User: I want to understand what makes a nanobody better against the T9SS type A sorting domain-containing protein from Chitinophaga. The site poses a mixed chemical problem. It is crowded with positive charge from lysines, an arginine and a histidine, yet it also has greasy and aromatic patches and glycine-rich stretches with little side chain to hold. A binder has to answer the charge and still fit the rest. The structures here are computed models, and every reported effect rests on how a structure prediction model rates the interface, so nothing has been measured. Residues are numbered sequentially along each chain.

Target sequence: MNFQIQGNNEKGYELIVYNFLGKKMDHLKNLNSKNELILDNYYPGIYIFQLRDKVTGGLIESGKFNVVK

Starting nanobody: QVKLEESGGGLVQAGGSLRLSCAASGSTFSTLTIGWFRQAPGKEREFVADIDWRDGDTYYADSVKGRFTIYRDNYKNTVYLQMNSLKPEDTAVYYCNAENIITFEKYWGQGTQVTVSS

In silico complex, binder last:
């Protein structure tokens, strides 16, 4: 899965992905303007993402996405 | 519903240590992130640290890394914040916060005052 960070400061952010049970699936610590999330080990279903500021630790954005196979 | 009760705040000299506790009660915790925010007078509330209940993973603001440690006790349903090497700028009201990762629902405690004298 490819995704882009809107705004300007992708270098200052990290992405965390959880499954719908709250288990951490991935943690992308180094983001660019274009990013790829590898879904090979994901079951179909709903997942949660969190975008966090690396310095403050603050939550910038969260949301859901669906994996379909 | 999740209820949060903080304790352990107080007055301490610079360089000292203090441990905050956040006792959680209510629903299943496995989808919660529980942690701490703080707010000094005249400033915006800021993130301090949190821990994912399921996996035990922790996150810290850079301003507290190396000095503060967050951890949990599954038997007591309690999250602790060990604060070492305290500085006057750590003076604030510390709030326990929980967020359900799935629903995005947020819960707040009442706050506990931490005062660091020089």
């Amino acid at each position: 899965m490819n995704f882009q960070i809107q705004g300007n400061n992708e270098k200052g952010y990290e992405l965390i992905v959880y499954n719908f049970l709250g288990k951490k699936m991935d943690h992308l610590k180094n983001l660019n303007s274009k990013n790829e999330l590898i879904l090979d080990n994901y079951y179909p279903g709903i997942y949660i993402f969190q975008l966090r500021d690396k310095v403050t630790g603050g939550l910038i954005e969260s949301g859901k996405f669906n994996v379909v196979k | 519903q999740v209820k949060l009760e903080e304790s352990g705040g107080g007055l301490v000299q610079a360089g000292g240590s203090l441990r905050l506790s956040c006792a959680a009660s209510g629903s299943t915790f496995s989808t919660l992130t529980i942690g701490w925010f703080r707010q000094a007078p005249g400033k915006e509330r800021e993130f301090v640290a949190d821990i994912d209940w399921r996996d035990g993973d922790t996150y810290y603001a850079d301003s507290v890394k190396g000095r503060f440690t967050i951890y949990r006790d599954n038997y007591k349903n309690t999250v602790y914040l060990q604060m070492n090497s305290l500085k006057p700028e750590d003076t604030a009201v510390y709030y326990c916060n929980a967020e359900n990762i799935i629903t995005f629902e947020k819960y707040w405690g009442q706050g506990t005052q931490v005062t660091v004298s020089s």

The first trial changes one CDR2 residue of the binder. Real talk, is D57E bad news for binding?

Expert: Yes, predicted binding suffers, by a plain margin. In the starting model, the binder's D57 forms a salt bridge with the target's K24. Glutamate keeps the negative charge but is one carbon longer, and the model no longer places this residue with confidence. The extra length may disturb a pairing that suited the shorter acid, though the contacts don't settle it. The edit is dropped, so the starting design is still the best design so far.

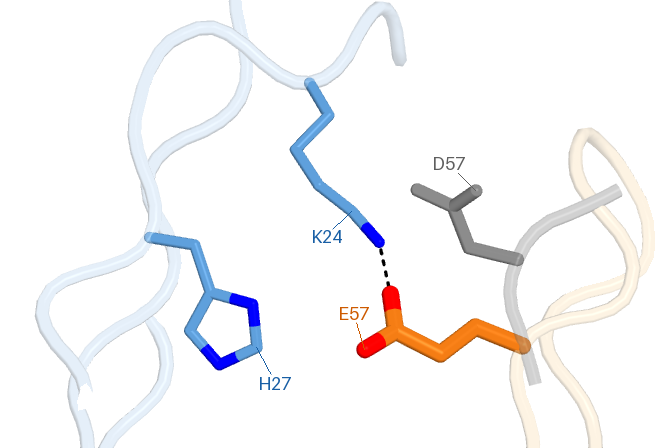
D57E in close-up, with the old side chain in gray, the new one in orange and the target's K24 and H27 in blue. Throughout, dashed lines are the polar contacts of just the one model drawn; the description keeps to bonds found in a majority of the models.

User: Sorry for my English, but I want to ask: after D52E and D57E are made together, both in CDR2, is the predicted binding to the target going down?

Expert: No, it is predicted to go up instead, and plainly. Before the edits, the binder's D52 hydrogen-bonds to the target's Y18 and lies against its ring. E52 keeps both contacts and adds a salt bridge with K24. E57 also pairs with K24 and hydrogen-bonds to H27, while the unchanged R54 gains a hydrogen bond from its side chain to the backbone of L21. Longer acids probably reach this basic patch better as a pair. E57 alone did worse in the previous trial, so the gain needs E52 present, but E52 was never tried alone and can't take sole credit. Both edits are carried forward.

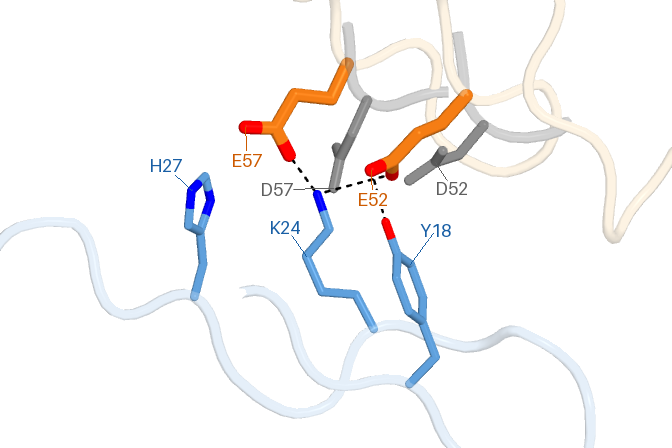
D52E and D57E in close-up, old side chains gray and new ones orange, with the target's Y18, K24 and H27 in blue.

User: Next is CDR3. Kindly let me know what you would expect I102V to do to the strength of binding, if anything.

Expert: It is expected to strengthen it, by a plain step. The listed contacts don't say why. Both I102 and V102 rest against the target's F20, and both use their own backbone to hydrogen-bond to K64. Valine is slightly smaller and still greasy, so a somewhat easier fit beside F20 is possible, but that is only an inference. V102 joins the best design so far.

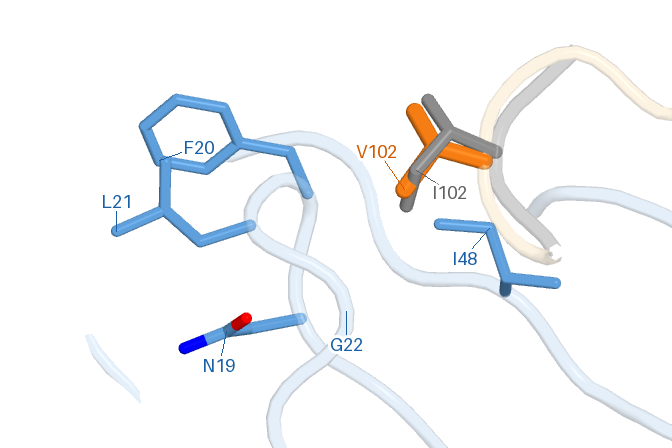
I102V in close-up, gray to orange, with the target's N19, F20, L21, G22 and I48 in blue.

User: Now CDR1. Is the interaction with the target likely to be reinforced by S30G?

Expert: No, it is likely left as is; the prediction is about level. The binder's S30 has no lasting contact with the target, and neither does G30. Removing a small side chain that isn't touching anything would be expected to matter little. With no gain to keep, serine stays.

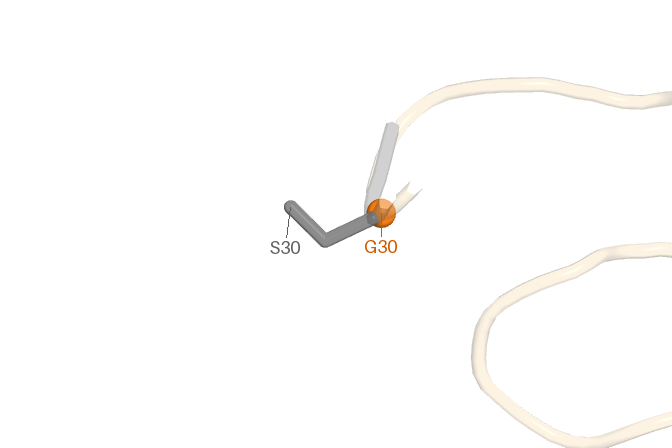
S30G in close-up, old side chain gray and new residue orange, with no target residue near enough to be drawn.

User: Back to CDR2. Does the D50G variant retain less predicted affinity for the target than the best design so far?

Expert: Yes, it is predicted to retain far less. The binder's D50 forms a salt bridge with the target's R52. Glycine has no side chain, so it can't replace that charge, and the model loses confidence in where the residue sits. The likely reason is an arginine left without its acidic partner. D50 stays.

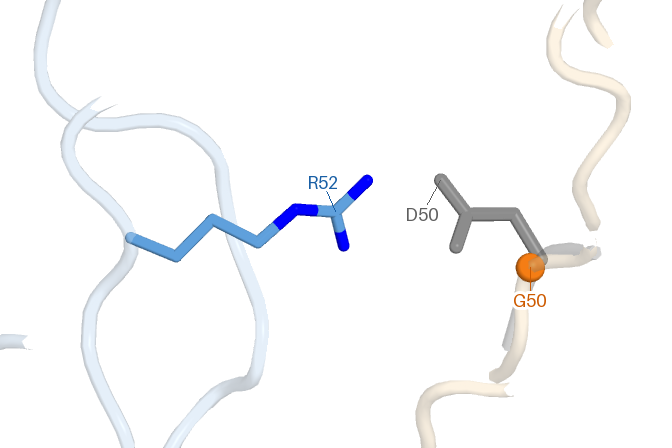
D50G in close-up, the orange variant laid onto the earlier design's pose, with the old side chain gray and the target's R52 blue.

User: Could you possibly give me your verdict on T33V in CDR1: a help, a hindrance, or neither for binding the target?

Expert: A hindrance, and a large one by prediction. That is hard to read from the contacts. T33 only grazes the target's R52, and V33 does the same, while the binder's I101 even picks up a contact with G22. Valine is close to threonine in size but lacks its hydroxyl, so the lost polarity may matter, perhaps within the binder itself. That remains a guess. Threonine stays.

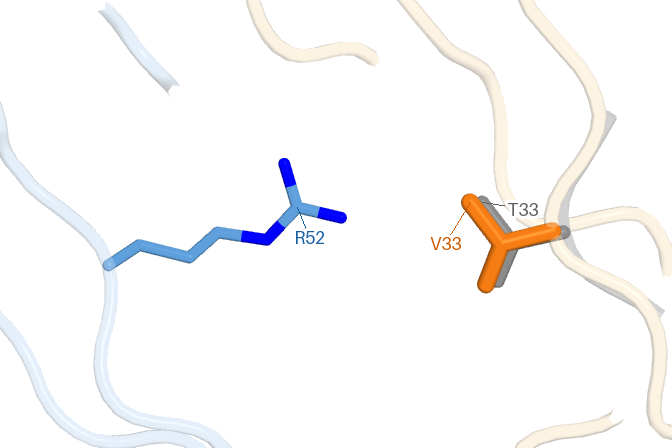
T33V in close-up, gray to orange, with the target's R52 in blue.

User: Real talk, is I101G in CDR3 bad news for binding?

Expert: Yes, predicted binding suffers plainly. The binder's I101 rests against the target's Y18. G101 has no side chain to do that and keeps no lasting contact, and the whole binder settles into a different pose. Losing a greasy anchor is a reasonable explanation, though the shifted pose blurs the comparison. Isoleucine stays.

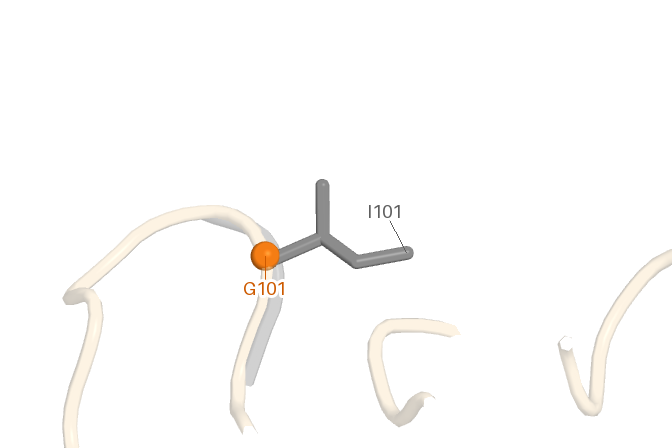
I101G in close-up, the old binder in gray laid onto the new pose with the edit in orange, and no target residue near enough to be drawn.

User: Sorry for my English, but I want to ask: after I101E and F104E are made together in CDR3, is the predicted binding to the target going down?

Expert: Yes, it is predicted to go down plainly. I101 starts out against the target's Y18, and F104 lies across I48, S62, G63 and K64. In the variant, E101 forms a salt bridge with K24 and E104 hydrogen-bonds to Y18, but the pose changes. The new polar contacts apparently don't repay the greasy surface given up. With both edits made at once, the loss can't be assigned to either. Neither is kept.

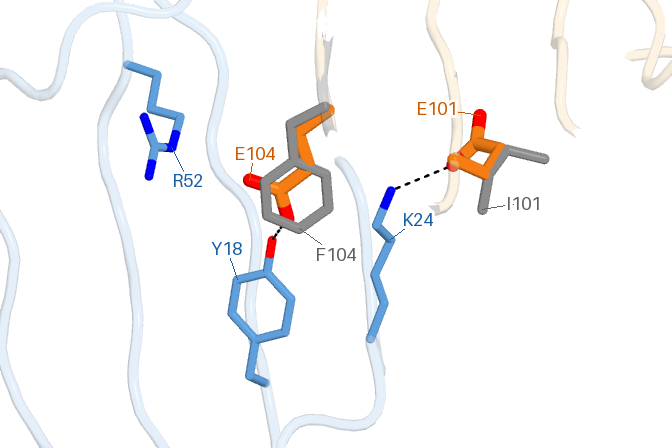
I101E and F104E in close-up, the old binder in gray laid onto the new pose with the edits in orange, and the target's Y18, K24 and R52 in blue.

User: R54 sits in CDR2. Kindly let me know what you would expect R54Y to do to the strength of binding, if anything.

Expert: It is expected to weaken it greatly. The side chain of the binder's R54 hydrogen-bonds to the backbone of the target's L21 and also lies along K23. Y54 covers L21, G22 and K23, but the hydrogen bond is gone, and so are the salt bridges from the binder's E52 and D55 to K24. T31, E57 and I101 gain some contact with L21, K24 and G22 respectively. More surface contact seems a poor exchange for those polar links. Arginine stays.

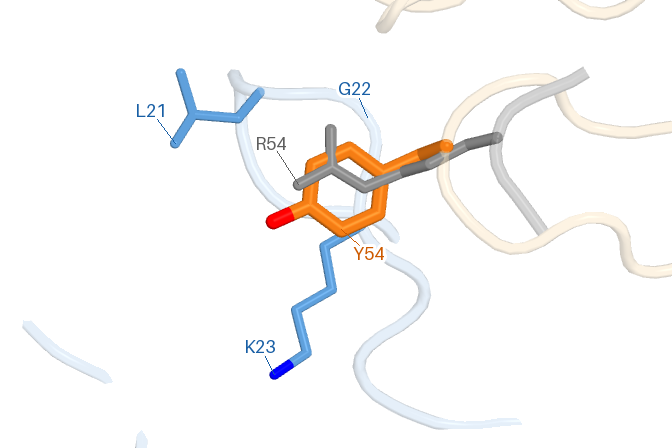
R54Y in close-up, gray to orange, with the target's L21, G22 and K23 in blue.

User: Is the interaction with the target likely to be reinforced by F104P, in CDR3?

Expert: No, it is likely undermined, and severely. The binder's F104 spreads over the target's I48, S62, G63 and K64. Proline is smaller, has no aromatic ring and is more rigid, and the model can't place P104 with confidence. The lost ring probably leaves that stretch poorly covered. Phenylalanine stays.

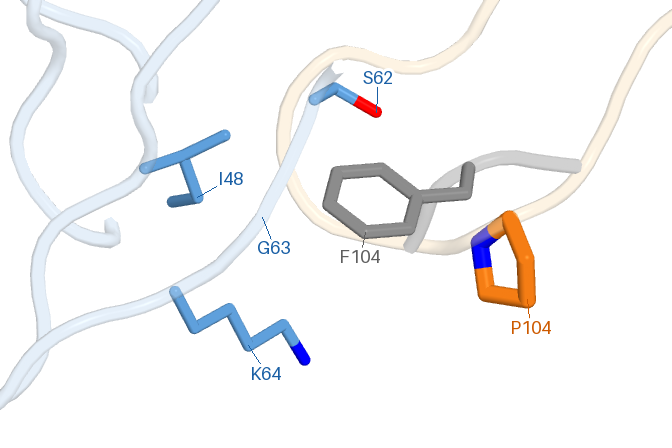
F104P in close-up, gray to orange, with the target's I48, S62, G63 and K64 in blue.

User: Does the Y59R variant, changed at the end of CDR2, retain less predicted affinity for the target than the best design so far?

Expert: Yes, it is predicted to retain far less. The binder's Y59 hydrogen-bonds to the target's K24 and lies against H27 and R52. R59 still touches R52, but now sets one positive charge beside another. Elsewhere, the binder loses D50's salt bridge with R52, D55's salt bridge with K24 and F47's contact with G58. Charge repulsion is the natural inference. Tyrosine stays.

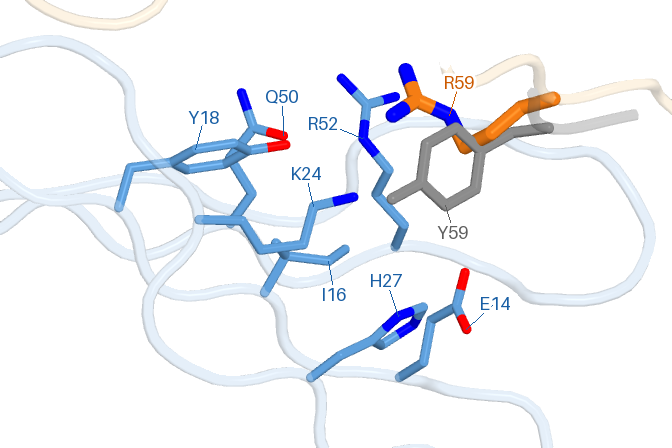
Y59R in close-up, gray to orange, with the target's E14, I16, Y18, K24, H27, Q50 and R52 in blue.

User: Could you possibly give me your verdict on D55G in CDR2: a help, a hindrance, or neither for binding the target?

Expert: A hindrance, by a plain predicted margin. The binder's D55 forms a salt bridge with the target's K24, and G55 keeps no lasting contact. The predicted loss is smaller than for D50G, perhaps because K24 has other acidic partners in E52 and E57. Aspartate stays.

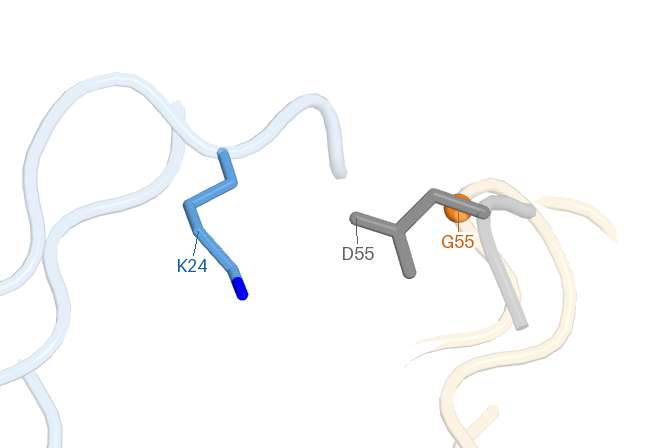
D55G in close-up, old side chain gray and new residue orange, with the target's K24 in blue.

User: Back to position 101 in CDR3. Real talk, is I101W bad news for binding?

Expert: Yes, predicted binding suffers badly. I101 rests against the target's Y18, while W101 has no position the model trusts. Tryptophan is greasy too, so greasiness alone isn't enough here; its bulk may simply not fit. Isoleucine stays again.

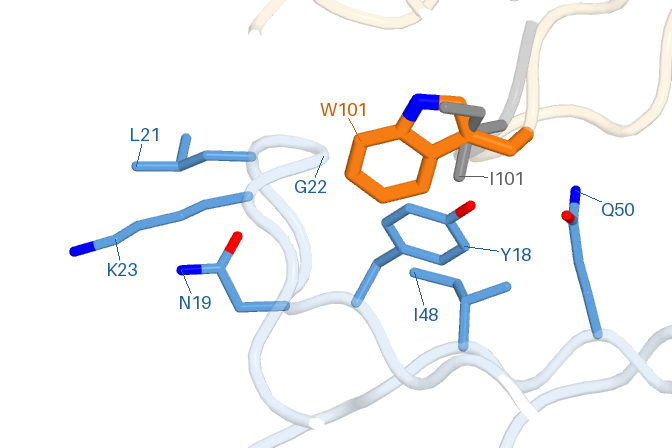
I101W in close-up, the orange variant laid onto the earlier design's pose, with the old side chain gray and the target's Y18, N19, L21, G22, K23, I48 and Q50 in blue.

User: Sorry for my English, but I want to ask: after the T31N edit in CDR1, is the predicted binding to the target going down?

Expert: No, it is predicted to go up instead, by a plain step. The binder's T31 makes only slight contact with the target's L21 and G22. The side chain of N31 hydrogen-bonds to the backbone of L21. Nearby, Y59 also gains contact with E14, and V102 with I48. Asparagine's longer polar side chain likely explains the new bond. N31 is carried forward.

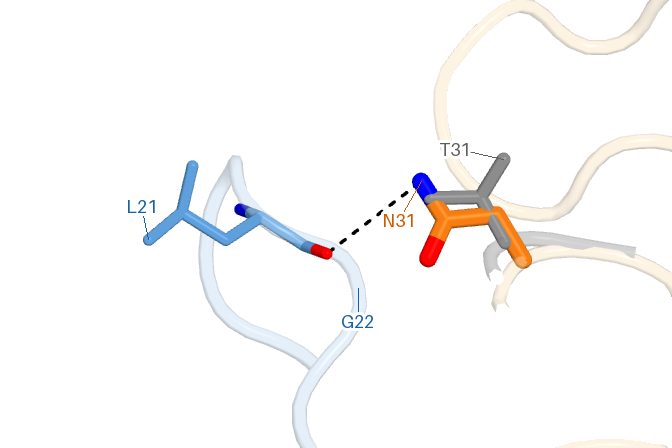
T31N in close-up, gray to orange, with the target's L21 and G22 in blue.

User: With N31 in place, R54Y comes up again. Kindly let me know what you would expect it to do to the strength of binding, if anything.

Expert: It is expected to weaken it greatly, as it did before N31 arrived. R54's side chain now hydrogen-bonds to the backbone of both L21 and G22 on the target and lies along K23. Y54 isn't placed with confidence. Tyrosine probably can't stand in for arginine's long, charged, polar side chain. Arginine stays.

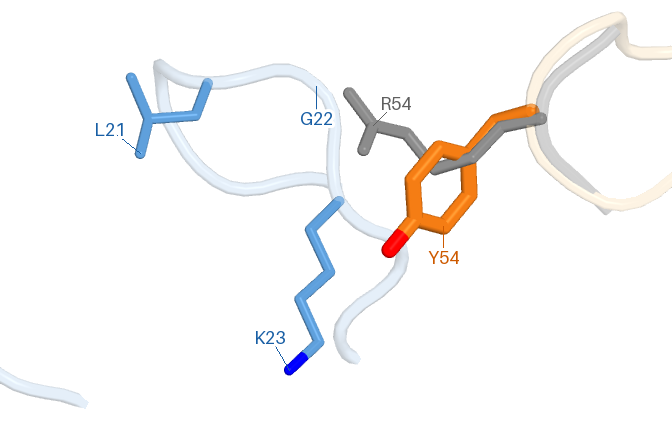
R54Y in close-up, the orange variant laid onto the earlier design's pose, with the old side chain gray and the target's L21, G22 and K23 in blue.

User: Is the interaction with the target likely to be reinforced by R54Y and D55G together, side by side in CDR2?

Expert: No, it is likely undermined, again by a large margin. The pair removes R54's hydrogen bonds to the backbone of L21 and G22, its contact with K23, and D55's salt bridge with K24. Neither new residue is placed reliably. R54Y alone already brings a large predicted loss, and D55G alone a plain one, so the result fits both, but their shares can't be separated here. Both original residues stay.

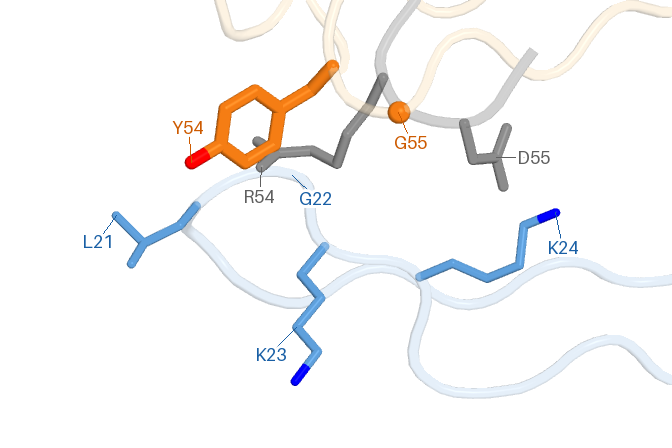
R54Y and D55G in close-up, gray to orange, with the target's L21, G22, K23 and K24 in blue.

User: Does the Y59L variant, again in CDR2, retain less predicted affinity for the target than the best design so far?

Expert: Yes, it is predicted to retain far less. Y59 lies against the target's E14, H27 and R52. Leucine is greasy but has neither a ring nor a hydroxyl, and the model can't place it with confidence. Together with Y59R, this suggests that neither charge nor plain greasiness replaces the tyrosine. Y59 stays.

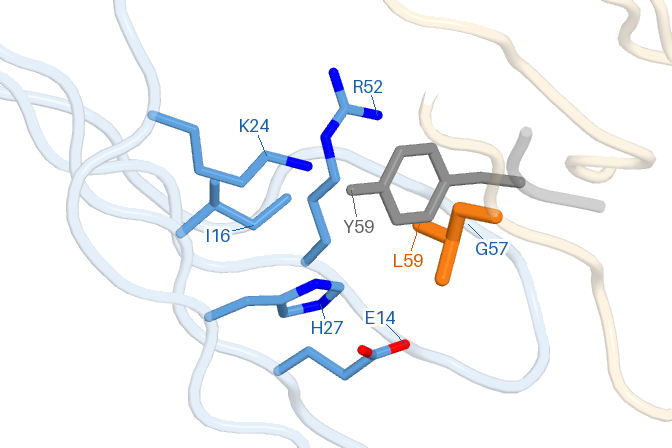
Y59L in close-up, gray to orange, with the target's E14, I16, K24, H27, R52 and G57 in blue.

User: Could you possibly give me your verdict on E57L in CDR2: a help, a hindrance, or neither for binding the target?

Expert: A hindrance, and a large one by prediction. The binder's E57 forms a salt bridge with the target's K24 and hydrogen-bonds to H27. L57 only brushes K24. N31 also loses its hydrogen bond to the backbone of L21, and Y59 its contact with E14. An uncharged, greasy side chain can't answer a lysine the way an acid can, which probably accounts for much of the loss. Glutamate stays.

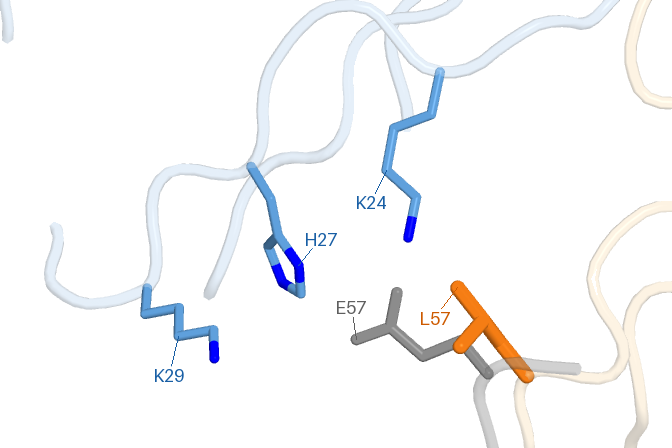
E57L in close-up, gray to orange, with the target's K24, H27 and K29 in blue.

User: One more at position 101 in CDR3. Real talk, is I101L bad news for binding?

Expert: Yes, predicted binding suffers badly. L101 keeps the contact with the target's Y18 and adds one with G22, yet N31 loses its hydrogen bond to the backbone of L21 and V102 its contact with I48. Leucine has the same number of atoms as isoleucine but branches differently, so side-chain shape may be what counts. Isoleucine stays.

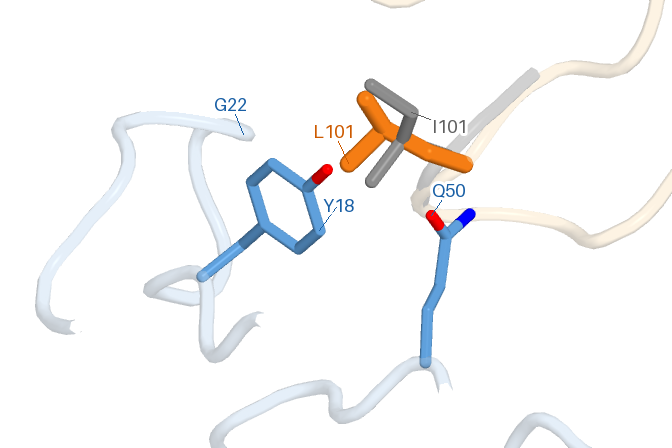
I101L in close-up, gray to orange, with the target's Y18, G22 and Q50 in blue.

User: So where does that leave the best design, and what does this target want from a binder?

Expert: The overall best carries four edits: T31N, D52E, D57E and I102V. It is predicted to bind far better than the start, with moderate confidence in the modelled interface. Whether it really binds is unknown.

Final design: QVKLEESGGGLVQAGGSLRLSCAASGSTFSNLTIGWFRQAPGKEREFVADIEWRDGETYYADSVKGRFTIYRDNYKNTVYLQMNSLKPEDTAVYYCNAENIVTFEKYWGQGTQVTVSS

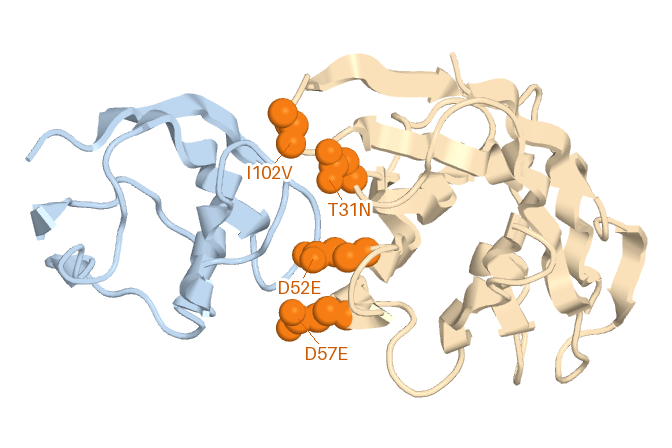
The whole final complex, with the target in pale blue, the binder in pale orange and the side chains that differ from the start as orange spheres.

User: And the lessons, position by position?

Expert: The predictions favor acids in CDR2 facing the target's positive charge. D50 answers R52, while E52, D55 and E57 gather around K24. Glycine at 50 or 55 and leucine at 57 all cost predicted binding. Length matters as well as charge, since E57 helps only alongside E52, and E52's own share is unknown.

Between those acids, position 54 favors arginine, which holds the backbone of L21 and G22; tyrosine fails there with or without N31. Position 59 favors tyrosine against E14, H27 and R52, and both arginine and leucine lose heavily.

In CDR3, position 101 favors isoleucine against Y18. Glycine, tryptophan and leucine all do worse, so it seems to need a greasy side chain of a particular shape. Position 104 favors phenylalanine over I48, S62, G63 and K64. Proline there is costly, and glutamate at 101 and 104 together is too, though that loss can't be divided. Valine beats isoleucine at 102, for reasons the contacts don't show.

In CDR1, N31 earns its place with a hydrogen bond to the backbone of L21. T33 is best left alone, even though its contacts don't explain why, and position 30 tolerates glycine without gaining from it.

What to avoid, then, is adding positive charge beside R52, stripping acids away from R52 and K24, and trading the well-fitted greasy or aromatic residues of CDR3 for something merely bigger, smaller or charged. These are patterns in predictions, worth testing at the bench before anyone relies on them.